The target is the regulatory protein RecX from Cardiobacteriaceae, or possibly one domain of it: MKNDELARDFERRCLALLAQREYSRAELAAKAADIAPEIVSAVLDKLAADGWQSDQRFCAVWVRSKAERGDGAQKIRQALKQRGIADALIAEQCAQFDWFALAERLYRKKYTKPAHDLKEQAKRQRFLAQRGFSFAEIRHAQSVFESEHHDAHAEHR

The starting design is an 85-residue minibinder: MSEKEKKEKEDFANKLAFAQLKRVLRLREMGISDEEFKAPLKKIVGVESDEELKEIIKKGIDTSSFSPEERKEWEELKKKLEELL

The predicted pose of the binder on its target:
Amino acid sequence: MKNDELARDFERRCLALLAQREYSRAELAAKAADIAPEIVSAVLDKLAADGWQSDQRFCAVWVRSKAERGDGAQKIRQALKQRGIADALIAEQCAQFDWFALAERLYRKKYTKPAHDLKEQAKRQRFLAQRGFSFAEIRHAQSVFESEHHDAHAEHR
Amino acid sequence: MSEKEKKEKEDFANKLAFAQLKRVLRLREMGISDEEFKAPLKKIVGVESDEELKEIIKKGIDTSSFSPEERKEWEELKKKLEELL
């Protein structure tokens, strides 16, 4: 198969994938193991220059989608780094979200009553940590939750 | 979910659909078959039949969040899709 045919076939395959969802450049490159690297690079450069593929758009979609599903910034950053997204871009996109408020939102969604003891409190901390929230964000969410429940009881006495 | 959050989610989804539709039109320009063209269009807009696809493309997407340049691009894309369907 001539190099022009290999490049056109790879471009078509990438566009078909991109029609289904956003892909990072690294994700598309990984699907081209049997194609000469210079052909892969040239096609991916063209797709990016023409606006068909964008790591910036991929990152924006990923962060928004995962944040909406209750993932914390640490988990999101790890997944994006694994997919070849630059640290600066990850930081830029993650900075558009209030991770303290998102930790509060997940905590309220998951729990309806204050923790009864320190064992339950630690269990809740592990849950939010596994979702990728920092200890500062977790402590904030717990503190706000506890304040909301104490203030509500005090007002209705 | 607040009404503001619902609107933002819908606006984001409409911009994604616009990007996806542009890619499918490019594939058609590269010579994919009619079936290879229509199947992803139906998936992007969430319909099962060619008739439904034609109608939803004619109706168009909500472009209230688009810039004037994006709206112009959308109208051009919509016209090309209608010609091919």

The site runs along a target helix from Arg8 to Gln20, takes in loop residues Glu22 and Trp52, and extends to a helical patch formed by Arg57, Val61 and Arg64. The binder lays its first helix across this surface, making contacts from Phe12 to Met30. All structures and binding outcomes here come from computational prediction, not from measurement. Each mutant is compared with its parent, the best design up to that point.

The first mutant, Glu5 to Leu, gives no appreciable change in predicted affinity. Position 5 lies near the start of the binder's first helix, and neither side chain keeps in contact with the target, so trading charge for a hydrocarbon has little to act on. The parent stays.

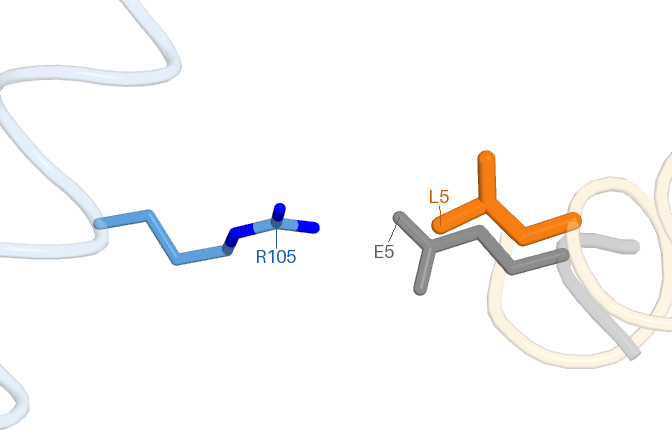
Glu5 to Leu near target Arg105, with the old side chain in gray, the new one in orange and target residues in blue. Only one of the repeated predictions is pictured each time, with dashes for its possible hydrogen bonds; the text follows the consensus of the predictions, so the two can differ.

After Phe12 to Trp, the computed affinity is about the same. Both rings rest against target Val61 and Arg64, where the valine and the aliphatic stem of the arginine offer a nonpolar surface. The larger indole fits but finds no new partner, and Phe12 is kept.

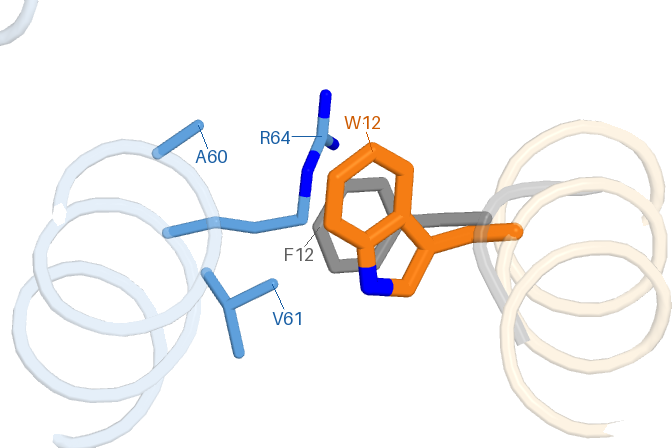
Phe12 to Trp, with target Ala60, Val61 and Arg64.

With Arg23 to Glu, the binder is expected to fall far behind the parent. Arg23 sits mid-interface, lying against target Leu15, Leu18, Ala19 and Trp52, hydrogen bonding to the backbone of Leu18 and Trp52, and forming a salt bridge with Glu22, though it also comes close to the like-charged Arg57. The mutant cannot be placed reliably on the target. A plausible reading is that a carboxylate is unwelcome among nonpolar side chains, backbone carbonyls and another glutamate.

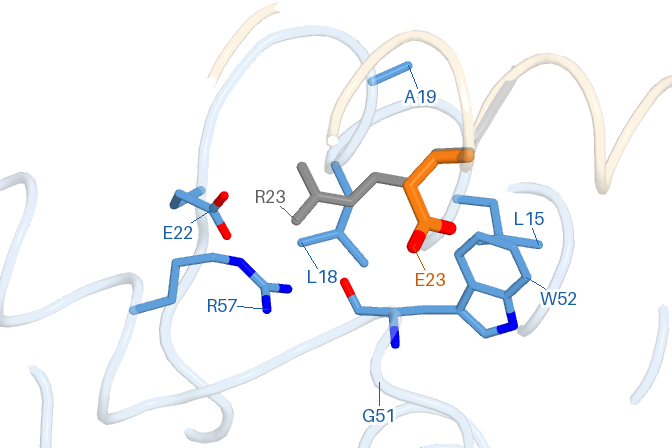
Arg23 to Glu laid onto the parent's pose, with target Leu15, Leu18, Ala19, Glu22, Trp52 and Arg57.

After Ala19 to Gln, the binder is predicted to bind more tightly. The alanine, on the first helix, only grazes target Glu22, whereas glutamine reaches far enough to lie against target Arg57. A longer, neutral polar side chain seems well suited to this charged part of the site. This mutant becomes the parent.

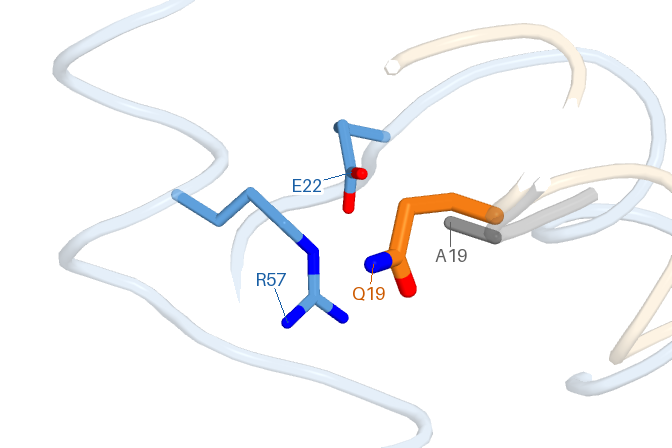
Ala19 to Gln, with target Glu22 and Arg57.

If the binder takes on Phe12 to Met together with Arg23 to Asn, its modelled engagement is severely impaired. Met12 still covers target Val61 and Arg64 and adds Ala60. Asn23 keeps contact with target Leu18, including the backbone hydrogen bond, but gives up Ala19, Trp52 and the Glu22 salt bridge. Binder Gln19 gains a hydrogen bond to the backbone of target Gly51, which does not rescue the mutant. The visible losses are at position 23, but the two substitutions cannot be judged separately.

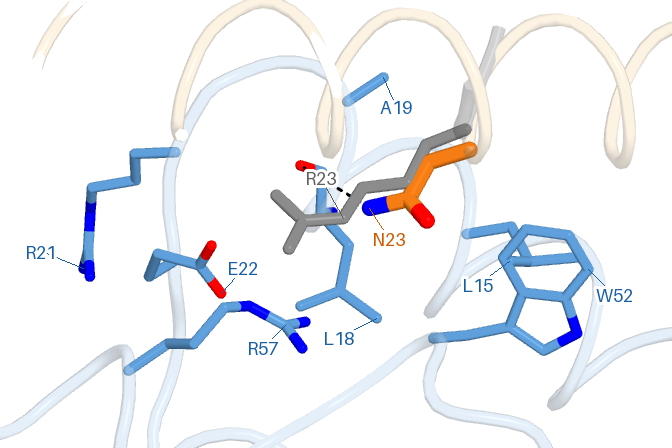
Arg23 to Asn, with target Leu18, Ala19, Glu22, Trp52 and Arg57.

Pairing Lys22 to Ile with Met30 to Ile gives a large loss in predicted affinity. In the parent, Lys22 lies against target Trp52, while Met30 fits among target Arg8, Glu11 and Arg12 and hydrogen bonds to Arg8 through its own backbone. The mutant has no dependable binding mode to inspect. Both substitutions replace a long, flexible side chain with a shorter, beta-branched one, which may cost reach or helix stability, and either could be responsible.

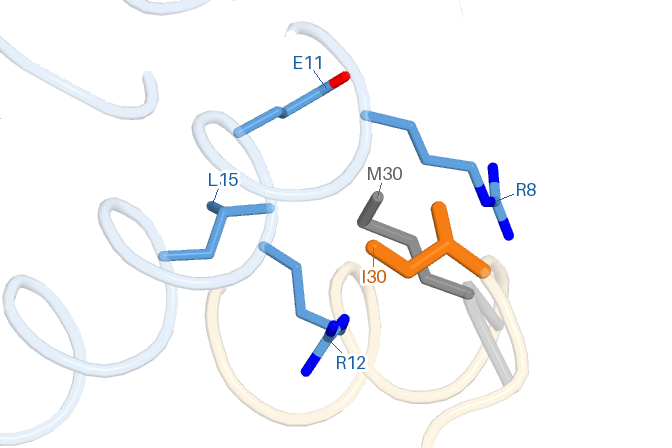
Met30 to Ile laid onto the parent's pose, with target Arg8, Glu11, Arg12 and Leu15.

After Arg23 to Glu, now on the Gln19 parent, the computed affinity is again far lower. The arginine's backbone hydrogen bonds to target Leu18 and Trp52 and its salt bridge with Glu22 give way to a complex too uncertain to interpret. Gln19 evidently does not make an acid acceptable here.

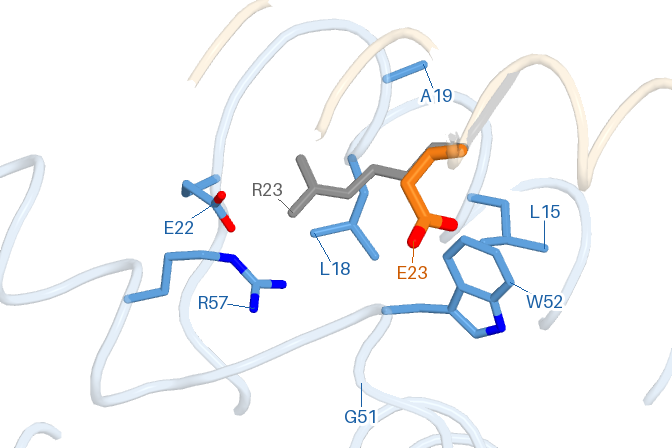
Arg23 to Glu laid onto the pose of the Gln19 parent, with target Leu18, Glu22, Gly51, Trp52 and Arg57.

With Gln19 to Glu and Arg23 to Met, the binder is expected to do much worse than the parent, and it settles into no credible position. Glu19 might have paired with target Arg57, and methionine might have kept the arginine's nonpolar contacts with target Leu18, Ala19 and Trp52. Together, though, they remove a positive charge and add a negative one near target Glu22, which may be the difficulty. Neither substitution is tested alone.

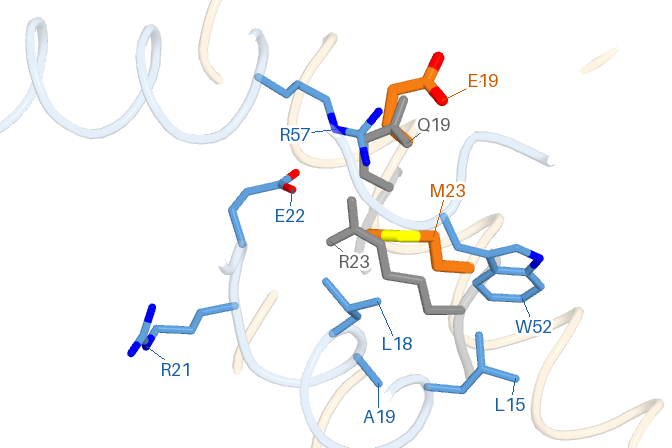
Arg23 to Met and Gln19 to Glu, with target Leu18, Ala19, Glu22, Trp52 and Arg57.

After Pro40 to Phe and Ile44 to Val, the binder is predicted to hold the target more tightly. Both lie on the binder's second helix. Pro40 has no lasting contact, but Phe40 settles onto target Ala16 and Ala19, whose small side chains leave an open, nonpolar surface for a ring. Position 44 just brushes target Ala19 before and after, and binder Leu27 loses touch with target Arg12. The new aromatic contact is the obvious candidate for the gain, although no mutant isolates it. Both substitutions pass into the new parent.

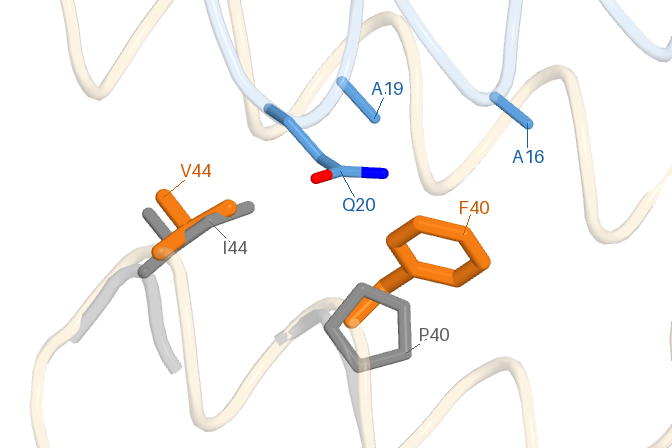
Pro40 to Phe and Ile44 to Val, with target Ala16, Ala19 and Gln20.

If the binder takes on Leu27 to Phe, its engagement is expected to be greatly weakened. Leu27 nestles against target Leu15 and Ala16, and with phenylalanine there the complex is no longer well defined. The ring is probably too bulky or too rigid for this spot, particularly with binder Phe40 also resting on Ala16.

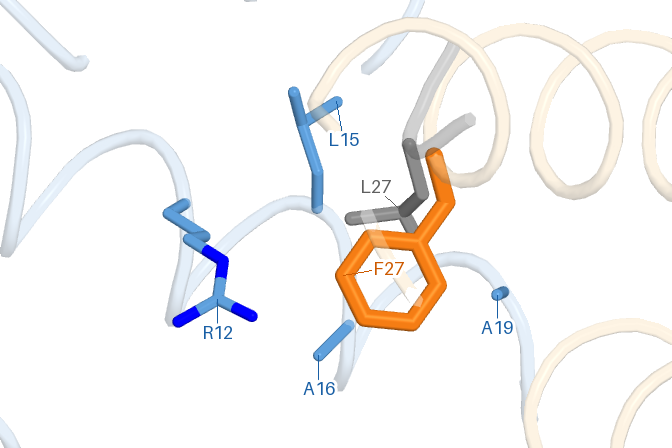
Leu27 to Phe, with target Arg12, Leu15, Ala16 and Ala19.

Arg23 to Ala gives a gain in predicted affinity and becomes the parent. Alanine forfeits the backbone hydrogen bonds, the contact with target Leu18 and the Glu22 salt bridge, yet still touches target Ala19 and Trp52. The positive charge beside target Arg57 is gone, and binder Gln19 now hydrogen bonds to the backbone of target Gly51.

So the arginine's network is dispensable, at least in this parent. Relief of repulsion cannot be the whole story, since Glu, Asn and Met remove that charge too, and the Gly51 bond also appears in the Asn23 mutant. Perhaps a small, helix-favoring methyl fits without burying a polar group or crowding its neighbors. The comparison is imperfect, because the other replacements precede Phe40 and Val44, and Asn and Met each come with a second substitution.

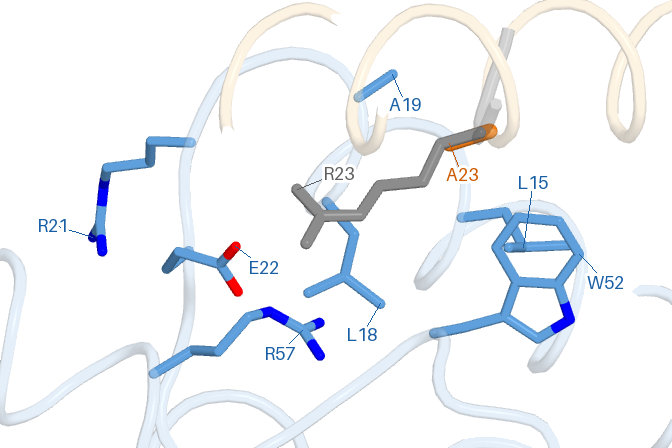
Arg23 to Ala, with target Leu18, Ala19, Glu22, Trp52 and Arg57.

After Arg26 to Met, the computed affinity is lower. Arg26, on the first helix, spans target Leu15 and Trp52, while methionine keeps only Trp52. Removing the like charge near target Lys46 does not compensate, which suggests that the arginine's reach across this nonpolar patch is worth more than the repulsion costs. Arg26 stays.

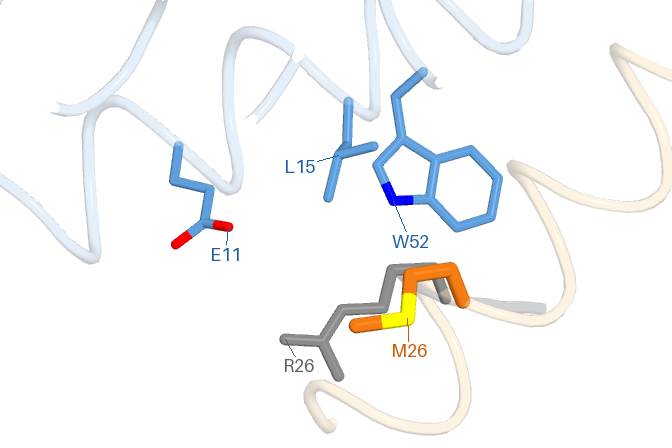
Arg26 to Met, with target Glu11, Leu15 and Trp52.

With Ile61 to Leu, the binder is expected to track the parent closely. This residue is in a binder loop, and neither isomer engages the target. Binder Phe12 picks up target Ala60, to no evident benefit, and the substitution is not kept.

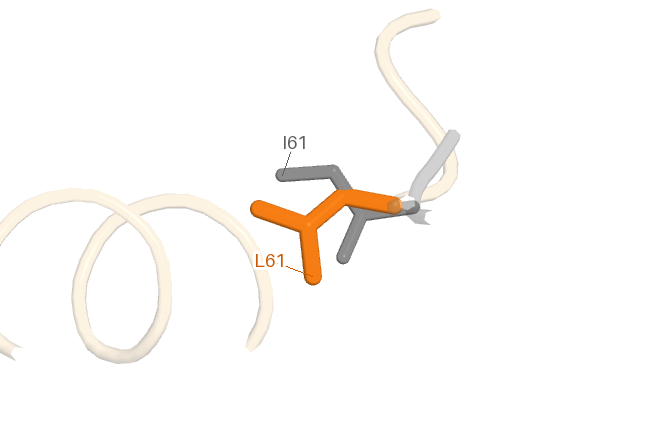
Ile61 to Leu, with no target residue close enough to be drawn.

After Arg71 to Lys, the binder is predicted to bind much as before. The position is on the binder's fourth helix, away from the interface, and the charge is conserved. The contact between binder Phe12 and target Ala60 turns up again, so it probably reflects a little play in the model. The parent is unchanged.

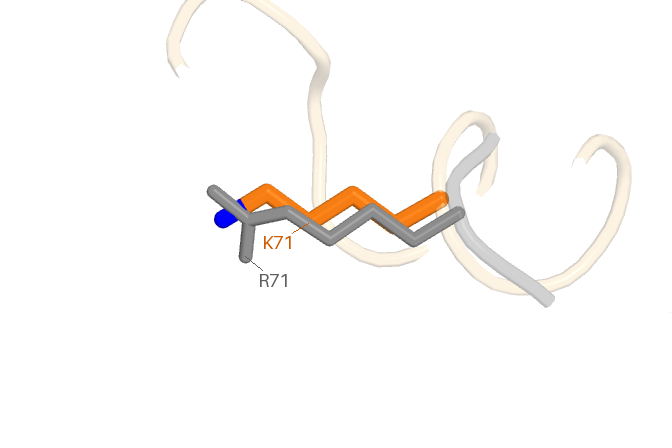
Arg71 to Lys, with no target residue near enough to show.

If the binder takes on Arg26 to Tyr and Val44 to Tyr, its modelled engagement is badly impaired. In the parent, Arg26 covers target Leu15 and Trp52, and Val44 sits at the very edge of target Ala19. The mutant yields no trustworthy arrangement, so the contacts cannot say which tyrosine is at fault. A large ring could disturb the fit at either place.

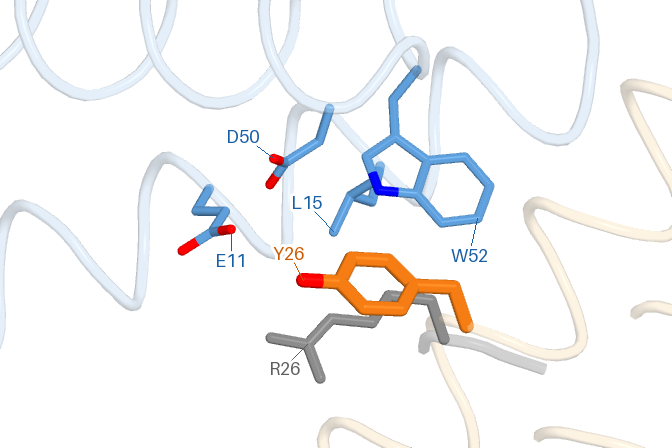
Arg26 to Tyr, with target Glu11, Leu15, Asp50 and Trp52.

Phe12 to Glu combined with Gln20 to Arg gives a loss in predicted affinity. Glu12 trades the ring's contacts with target Val61 and Arg64 for a salt bridge to Arg64, which binder Glu8 also joins. Arg20 lies against target Ala19 and Gln20 but lacks the glutamine's hydrogen bonds to their backbone, and binder Arg26 slips off target Leu15. Exposed salt bridges seem a poor exchange for nonpolar contact and backbone hydrogen bonds, though the cost cannot be divided between the substitutions.

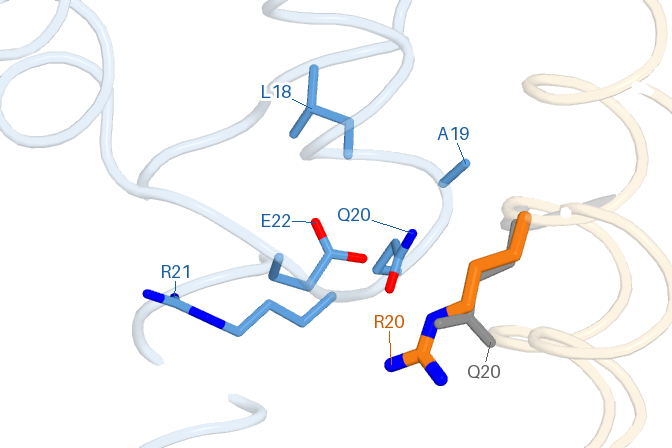
Gln20 to Arg, with target Leu18, Ala19, Gln20, Arg21 and Glu22.

After Gln19 to Asn, the computed affinity is far lower. Asparagine still meets target Arg57 but loses the hydrogen bond to the Gly51 backbone. Binder Ala23 also parts from target Trp52, while binder Phe12 gains target Ala60. One methylene shorter and less comfortable in a helix, asparagine probably cannot hold its amide where glutamine does, and the surrounding fit appears to shift with it.

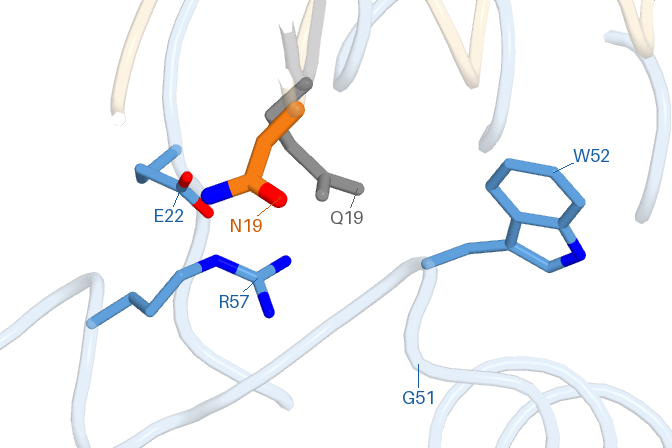
Gln19 to Asn, with target Glu22, Gly51, Trp52 and Arg57.

The best design therefore carries Ala19 to Gln, Arg23 to Ala, Pro40 to Phe and Ile44 to Val. It is predicted to bind far better than the starting design, through a confidently modelled interface in which binder Lys9 also meets target Glu68 and binder Leu27 again touches target Arg12.

Its sequence is: MSEKEKKEKEDFANKLAFQQLKAVLRLREMGISDEEFKAFLKKVVGVESDEELKEIIKKGIDTSSFSPEERKEWEELKKKLEELL

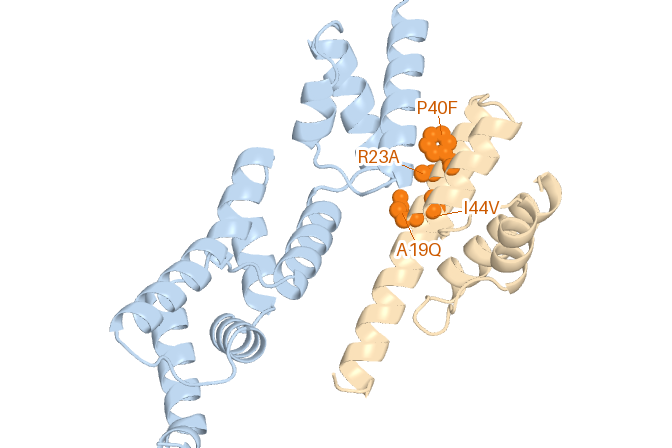
The whole final complex, with the target in pale blue, the binder in pale orange and the side chains that differ from the start as orange spheres.

For this target, the predictions favor a binder helix that combines close nonpolar contact with hydrogen bonds to the target's backbone. They favor an aromatic at binder position 12, Phe or Trp, over target Val61 and Arg64, and glutamine at 19 to reach target Arg57 and Gly51. Alanine does best at 23, against target Ala19 and Trp52, with arginine at 26 across target Leu15 and Trp52 and leucine at 27 on target Leu15 and Ala16. On the second helix, they favor Phe40 over target Ala16 and Ala19, accompanied by Val44. Binder Gln20, which bonds to the target's backbone, and the long side chains of Lys22 and Met30 are worth keeping, although each is changed only as part of a pair.

The predictions argue against an acid at 23, a shorter amide at 19, methionine at 26 and phenylalanine at 27 and, less certainly, against an acid at 12, isoleucines at 22 and 30 or tyrosines at 26 and 44. The substitutions at 5, 61 and 71, outside the interface, make little difference. Although the site is rich in charged residues, the modelled gains come without any new salt bridge, so fit appears to be a better guide here than charge pairing.